# Fitting a minibinder to a RelE/ParE family toxin

The starting design is a 78-residue minibinder with no reliably predicted position on its target, a bacterial RelE/ParE family toxin from a type II toxin-antitoxin system. Every structure here, and every gain, loss or tie, is computed rather than measured.

Target sequence: MHELIFTPQADADLREIENNPSQRNILKAVRKCLGLLETNLRHPSLETHEFRSLKGLNGEKVYEAYVQQKTPGAYRVFWYYGPERGMITIVAITPHP

Starting binder: MRRKILKVSKAQQAKFAFISFVLEKFEPADSEFEILRSGADDPIIREVLDEFEAFLEKQGDKEKLERFRRFKEEVLSQ

Computed backbone of the complex, before any changes:
Amino acid sequence: MHELIFTPQADADLREIENNPSQRNILKAVRKCLGLLETNLRHPSLETHEFRSLKGLNGEKVYEAYVQQKTPGAYRVFWYYGPERGMITIVAITPHP
Amino acid sequence: MRRKILKVSKAQQAKFAFISFVLEKFEPADSEFEILRSGADDPIIREVLDEFEAFLEKQGDKEKLERFRRFKEEVLSQ
Repeated sequence: MHELIFTPQADADLREIENNPSQRNILKAVRKCLGLLETNLRHPSLETHEFRSLKGLNGEKVYEAYVQQKTPGAYRVFWYYGPERGMITIVAITPHP
Repeated sequence: MRRKILKVSKAQQAKFAFISFVLEKFEPADSEFEILRSGADDPIIREVLDEFEAFLEKQGDKEKLERFRRFKEEVLSQ
């Protein structure tokens, strides 16, 4: 179980989704993904893997988790461990080509 | 909703916004591109662009590196 902390970018990303009535299904999927990250980080549906082109503020490895499986352009949640033990920093919530 | 928000400097925030947009979605006409253009005079933008160039050099993707260098030159030529 991990505590989630959001970068200002990730908070803005989530607010954009929350404020768009046409994205209610995406919002539901994002909330489910965040809940799994918090409670079961190794859940297979996340398909978690390292995103090697990006590092956290202190060089942390960045991972991406799938919000929607097998959908081109689907949203991803990008995250890294920290800044404290037992915490996860959510970096961005954005479509991925 | 009460999310915990990481306290970051403006430079750190620009870094995350830029990294999220450019490495996977480089499209010069998009709103993501405007974040960088609106701050082109800010030395933080140059630092972020230099850091990403160094990343691309380490990754060895010559095509993406060449495209990024053209983008960087265009942003900084203002």

Each candidate adds mutations to the incumbent, the best binder so far, and replaces it only by outranking it.

## The binder's N-terminal loop and first helix

What is the predicted binding outcome of K4Y with S20V?

Prediction: A reduction. The loop trades a positive charge for an aromatic ring, and helix 1 loses a hydroxyl. Either polar group may matter, but neither design has a dependable pose to show why.

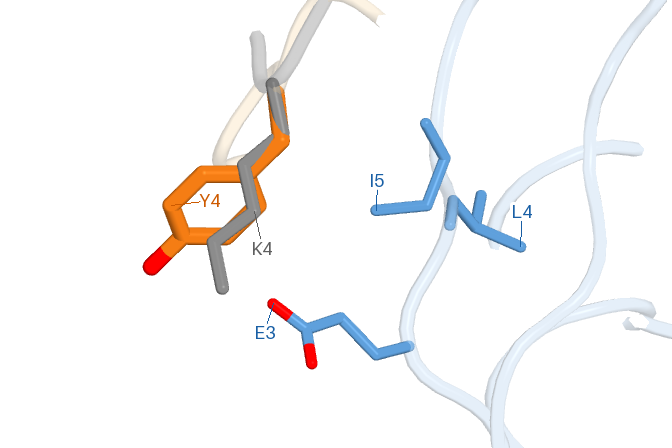
K4Y is shown with target E3, L4 and I5, the old side chain in gray, the new one in orange and the target residues in blue. The close-ups each come from a single predicted structure, whose polar contacts are dashed; the text goes by what most predictions agree on, which may be fewer bonds.

Does K25Q reduce modelled binding to the target?

Prediction: No, binding holds. This helix 1 position stays long and polar while losing its charge, which appears dispensable. The binder's placement remains uncertain, and the mutation is not kept.

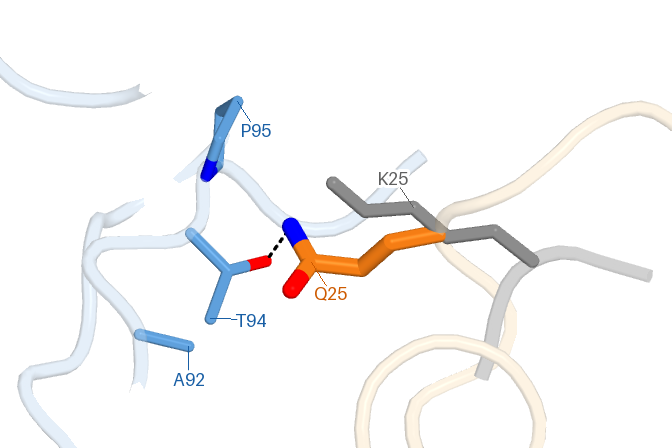
K25Q appears with target A92, T94 and P95, the old binder overlaid on the new pose.

Is binding expected to be worse or better with R3G, L6D, F16D and F55Y?

Prediction: Worse. The loop loses an arginine, aspartates replace hydrophobic residues in the loop and helix 1, and helix 2 gains a hydroxyl. Lost nonpolar surface or added negative charge could be responsible, but there are no trustworthy contacts to decide.

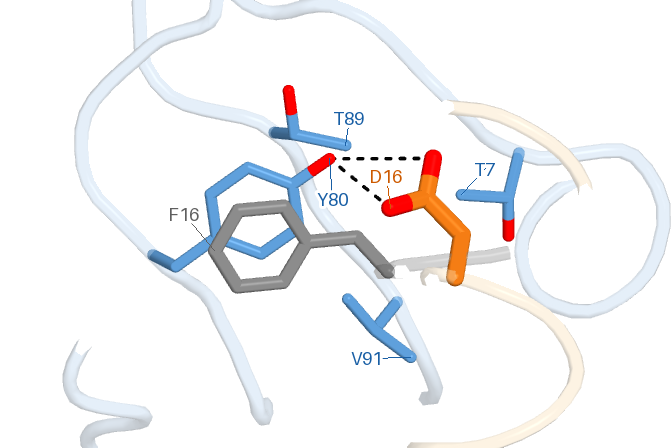
F16D appears with target T7, Y80, T89 and V91, the old binder overlaid on the new pose.

Would R3Q, Q13T, F16L and L23N together be expected to mature affinity?

Prediction: No, they erode it. The loop again loses its arginine, while helix 1 gives up an aromatic ring, shortens a polar side chain and exchanges leucine for an amide. The pose is unresolved, and the effects cannot be separated.

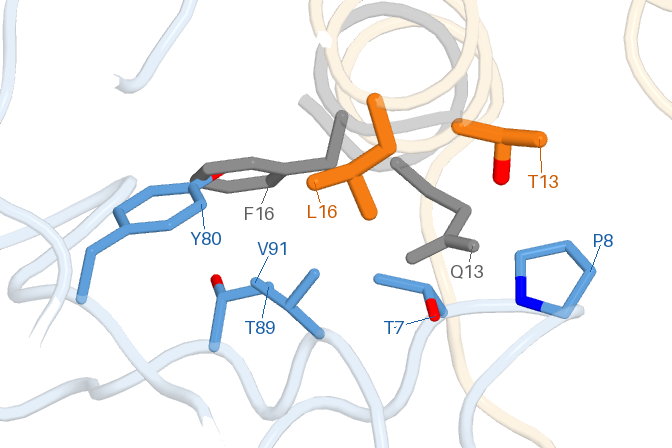
F16L and Q13T appear with target T7, P8, Y80, T89 and V91, the old binder overlaid on the new pose.

What is the computed binding outcome of F21K, E24K, K25A and A29G?

Prediction: No meaningful shift. Helix 1 becomes more positive and the following loop gains a flexible glycine, yet the binder still finds no definite site.

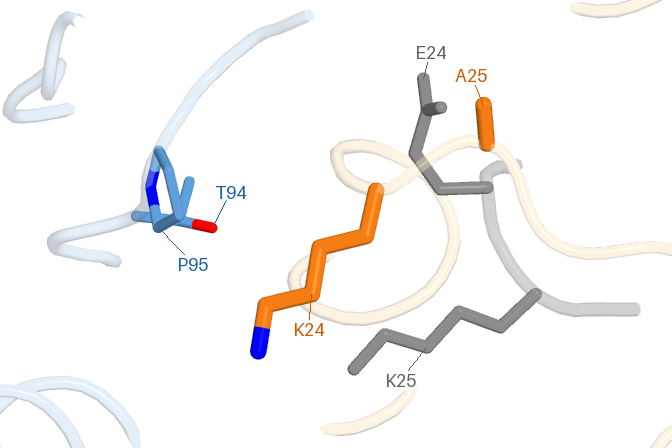
E24K and K25A appear with target T94 and P95, the old binder overlaid on the new pose.

Does K25P reduce predicted binding?

Prediction: No, binding holds. Proline usually disrupts a helix because it cannot donate a backbone hydrogen bond. A tie between two designs that both lack a settled pose is weak evidence that helix 1 tolerates it.

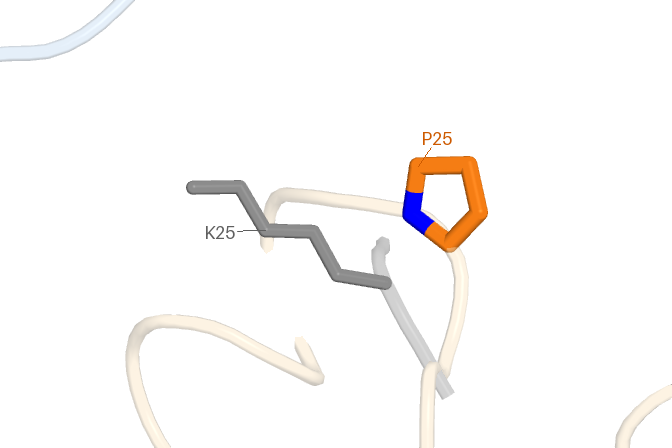
K25P is shown with the old binder overlaid on the new pose and no target residue near enough to draw.

Is modelled binding worse or better with A17G and F21L?

Prediction: Neither; it is about unchanged. Both mutations trim side chains in helix 1. With placement still uncertain, there is no sign that the methyl group or the ring contributes much.

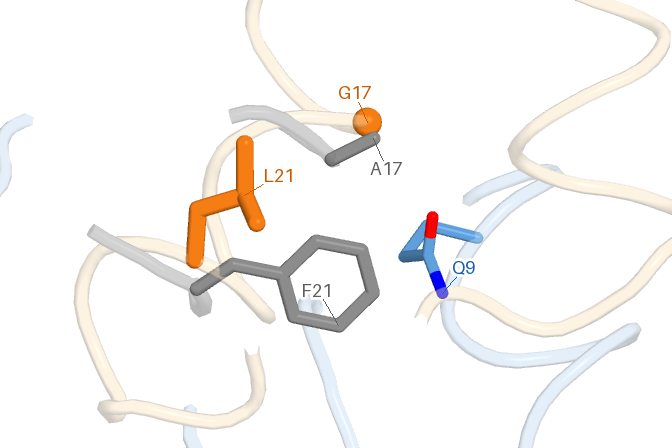
A17G and F21L are shown with target Q9.

Would I19L be predicted to mature affinity?

Prediction: No, affinity stays flat. Leucine preserves the size and hydrophobicity of this helix 1 residue, which plausibly explains the tie, although no clear pose emerges.

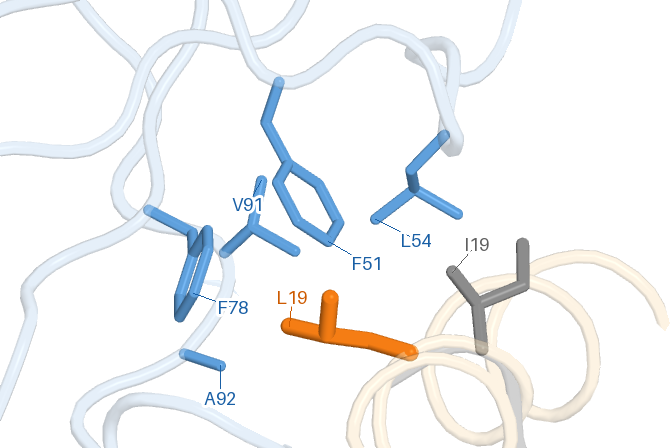
I19L is shown with target F51, L54, F78, V91 and A92.

What is the expected binding outcome of L6R?

Prediction: A reduction. This single mutation ties the loss to binder position 6. A hydrophobic side chain seems to suit this part of the loop better than a long, charged one, though no reliable contacts confirm that.

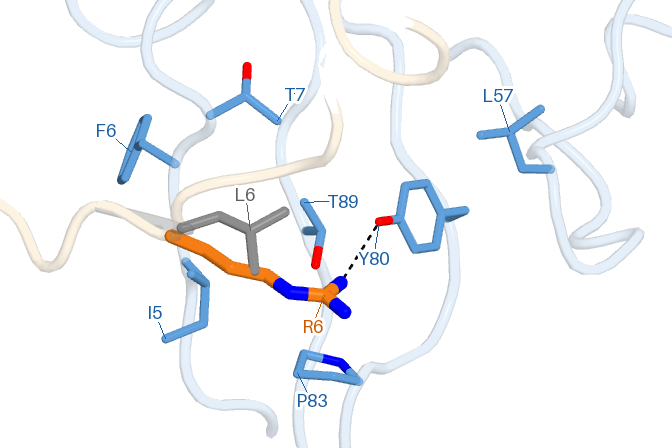
L6R is shown with target residues including I5, T7, L57 and P83.

Do L6Q and Q12S reduce computed binding?

Prediction: Yes, they reduce it. Another polar replacement for binder L6 accompanies a loss, consistent with a hydrophobic preference. The shorter side chain at position 12 in helix 1 may also contribute, and the pose remains undetermined.

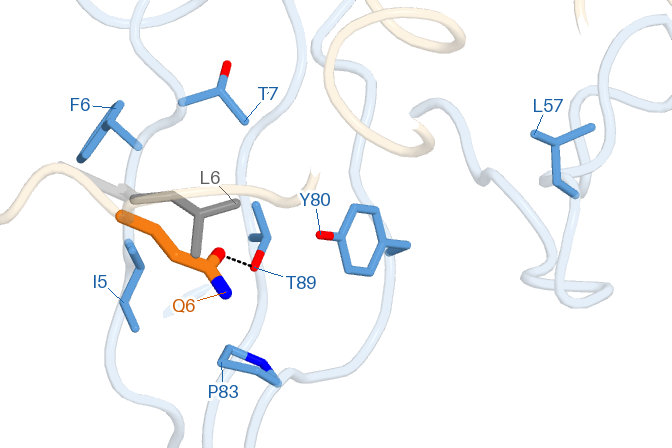
L6Q is shown with target residues including I5, F6, L57 and P83.

Is predicted binding worse or better with I5N, V8L, Q12D and F16M?

Prediction: Worse. In the loop, one hydrophobic residue turns polar and another grows, while helix 1 gains an acid and loses a ring. Each candidate that replaces binder F16 has fallen behind, but always with other mutations and without a credible pose. The starting design is still the incumbent.

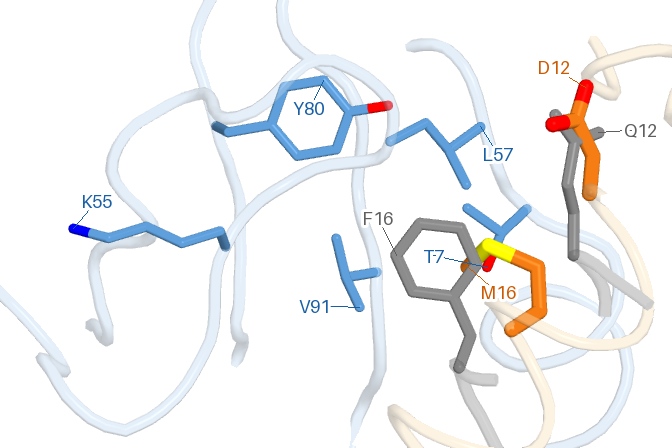
F16M and Q12D are shown with target T7, K55, L57, Y80 and V91.

## The binder's first two helices and the loop before them

Would E24K with F55Q be expected to mature affinity?

Prediction: Yes, the pair matures it. The binder now takes a defined pose, with K24 in helix 1 forming a salt bridge to target D13, which the former glutamate would presumably repel. Binder Q55 in helix 2 only grazes target S53.

The charge reversal is an attractive explanation, but E24K also belongs to an earlier candidate that merely ties, so it cannot take sole credit. Both mutations pass into the new incumbent.

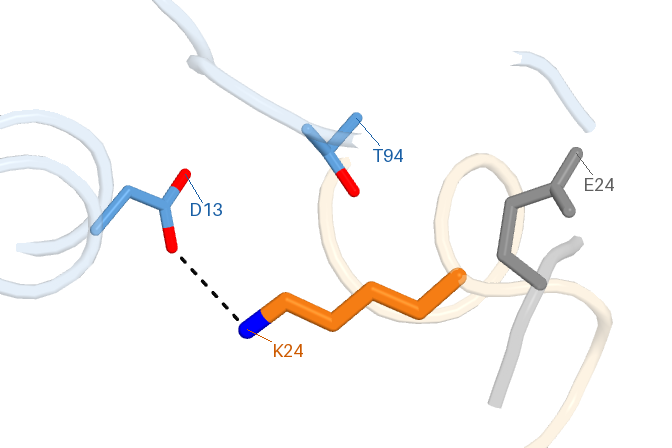
E24K appears with target D13 and T94, the old binder overlaid on the new pose.

What is the modelled binding outcome of I5R?

Prediction: A reduction. The incumbent's I5 rests against target P8 and D11, and with arginine the pose becomes uncertain again. A nearby aspartate does not guarantee a useful salt bridge; compact nonpolar packing seems to matter more here.

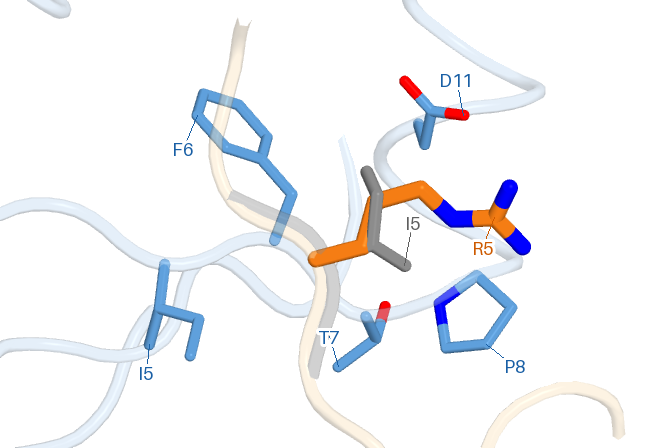
Binder mutation I5R is shown with target I5, F6, T7, P8 and D11.

Do K4W and I5Y reduce predicted binding?

Prediction: Yes, they reduce it. Binder K4 forms a salt bridge with target E3, lies against target E3 and I5, and shares a backbone hydrogen bond with target F6. Binder I5 meets target P8 and D11. With the aromatic pair, the defined pose is lost, possibly because the charge pairing disappears or the rings crowd the loop.

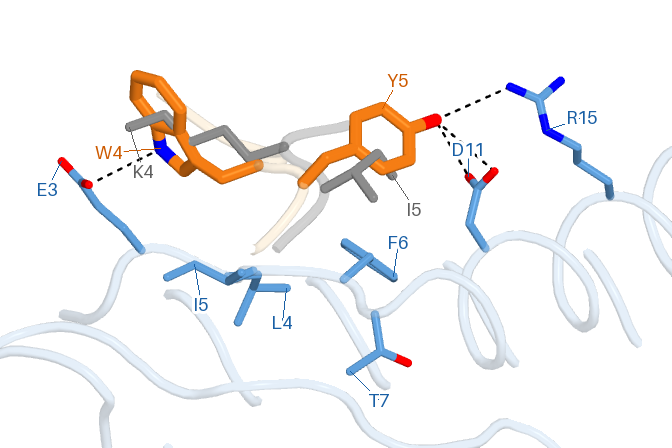
K4W and I5Y are shown with target residues including E3, I5, F6 and D11.

Is binding expected to be worse or better with I5L, L23K, P28R and I44F?

Prediction: Better, by a wide margin. Binder L5 lies against target F6 and D11, where isoleucine meets P8 and D11. Binder position 23 moves from target F51, F78 and T94 as leucine to T94, P95 and P97 as lysine. Positions with no lasting contact also join in: binder R28 in helix 1 forms a salt bridge with target E16, and binder F44 in helix 2 covers target L54.

The whole pose shifts. Binder L6 and V8 now reach target L57, and binder Q13 hydrogen-bonds to target Q9, while binder K15, F16 and I19 lose contact with target L57, Y80 and V91, respectively. Added charge pairing and hydrophobic burial probably outweigh those losses, though no mutation is tested alone. All four are carried forward.

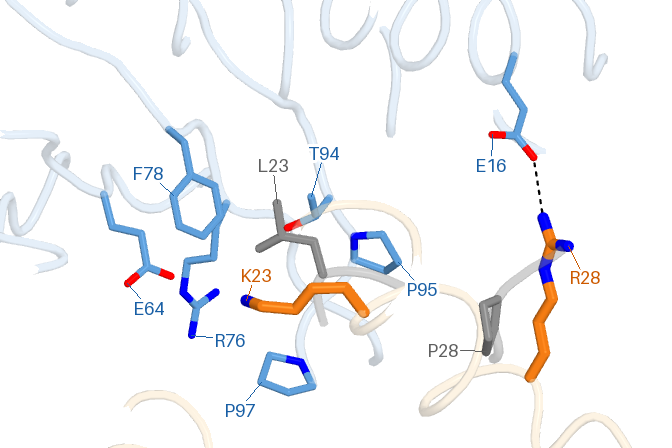
L23K and P28R appear with target residues including E16, E64, T94, P95 and P97, the old binder overlaid on the new pose.

## The target's C-terminal tail and the loop around S53

Would E27V be predicted to mature affinity?

Prediction: Yes, it matures affinity. Both glutamate and valine at this helix 1 position lean on target P95 and P97. Proline rings offer nonpolar surface, and valine can cover it without burying a charge, which likely explains the gain. Binder K23 also picks up contact with target H96. This candidate becomes the incumbent.

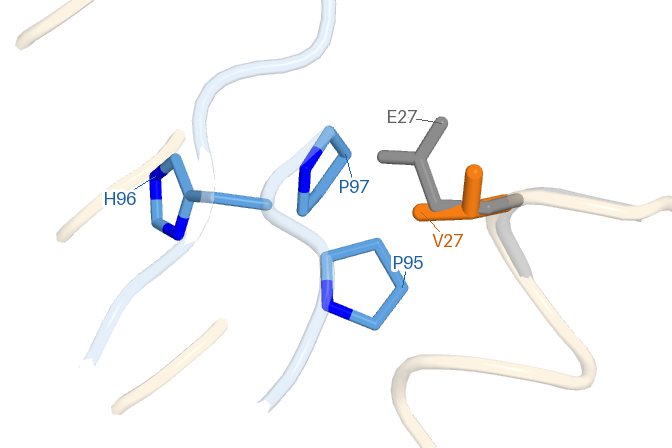
E27V is shown with target P95, H96 and P97.

What is the computed binding outcome of E32N with E47A?

Prediction: No meaningful shift. Binder position 32, in a loop, has no persistent partner in either form, and position 47 in helix 2 only brushes target S53 before and after. Binder K23 trades contact with target F78 for P97. Both acids seem peripheral, and the incumbent stays.

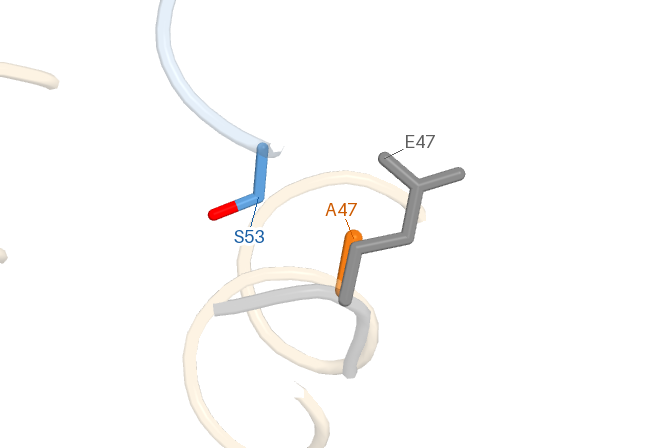
E47A is shown with target S53.

Do K25G and E47A reduce modelled binding?

Prediction: Yes, they reduce it sharply. Local contacts do little to explain this: binder position 25 has no stable target contact either way, and position 47 loses only its faint touch on target S53. Farther off, binder L56 stops packing against target P97, and binder K64 loses its hydrogen bond to that residue's backbone.

Since E47A is tolerated alongside E32N, suspicion falls on glycine, which might loosen helix 1 and unsettle its neighbours. That is tentative, because K25G is not tested alone and even proline ties at this position in the poorly placed starting design.

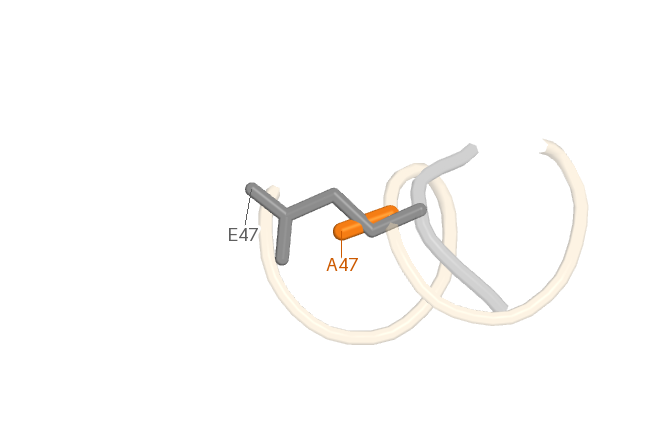
E47A is shown with the old binder overlaid on the new pose and no target residue within drawing range.

Is predicted binding worse or better with K23D?

Prediction: Much worse. In the incumbent, K23 forms a salt bridge with target E64, hydrogen-bonds to target H96 and lies along target F78, T94 and H96. With aspartate, the binder no longer has a dependable pose. The short acid probably cannot reproduce that packing and would be repelled by target E64.

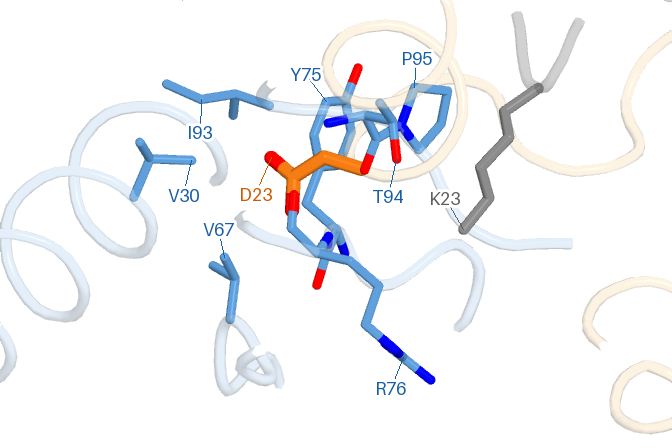
K23D appears with target residues including Y75, R76, T94 and P95, the variant overlaid on the earlier design's pose.

## The interface as a whole

The best design overall is the E27V candidate, which carries I5L, L23K, E24K, E27V, P28R, I44F and F55Q. It ranks far above the start and has a confidently predicted interface.

Final binder: MRRKLLKVSKAQQAKFAFISFVKKKFVRADSEFEILRSGADDPFIREVLDEFEAQLEKQGDKEKLERFRRFKEEVLSQ

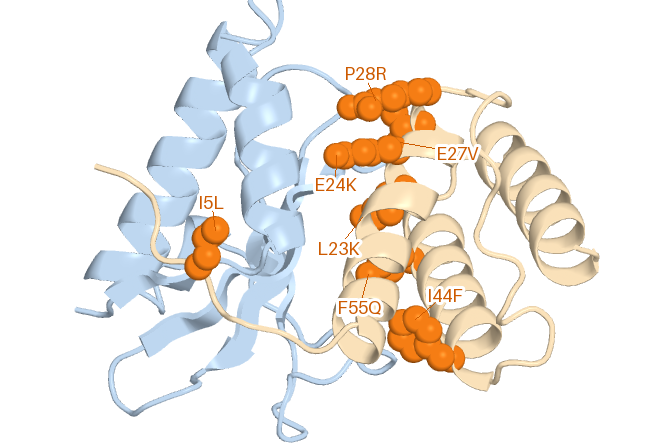
The final complex shows the target in pale blue and the binder in pale orange, with side chains that differ from the start as orange spheres.

The predictions favor an N-terminal binder loop that runs along the target's first strand, with binder K4 and L6 making backbone hydrogen bonds to target F6. Positive side chains suit its start, where binder R3 pairs with target D11 and E18, and binder K4 with target E3. Aliphatic residues suit what follows: binder L5 rests on target F6, and binder L6 and V8 on target L57.

In the middle, the models favor hydrophobic cover. Binder F16, I19, F44 and F52 share a target patch made up of F51, L54, L57, F78 and V91. Polar groups line the edges, with binder Q13 and S20 hydrogen-bonding to target Q9, binder E51 to target R52 and S53, and binder Q55 to target E64. Much of this rests on the final structure rather than on isolated mutations.

Along helix 1, the predictions favor long, positive side chains facing acids: binder K23, K24 and R28 meet target E64, D13 and E16, respectively. The target's terminal prolines suit a nonpolar residue at binder position 27, with binder F26, L56, Q59 and K64 also gathering around target P97.

The clearest predicted penalties come from aspartate at binder position 23 and arginine at 5 or 6, and glutamate at 27 trails valine. Combined mutations also argue, less directly, against large aromatics at binder positions 4 and 5, replacing F16, and glycine at 25.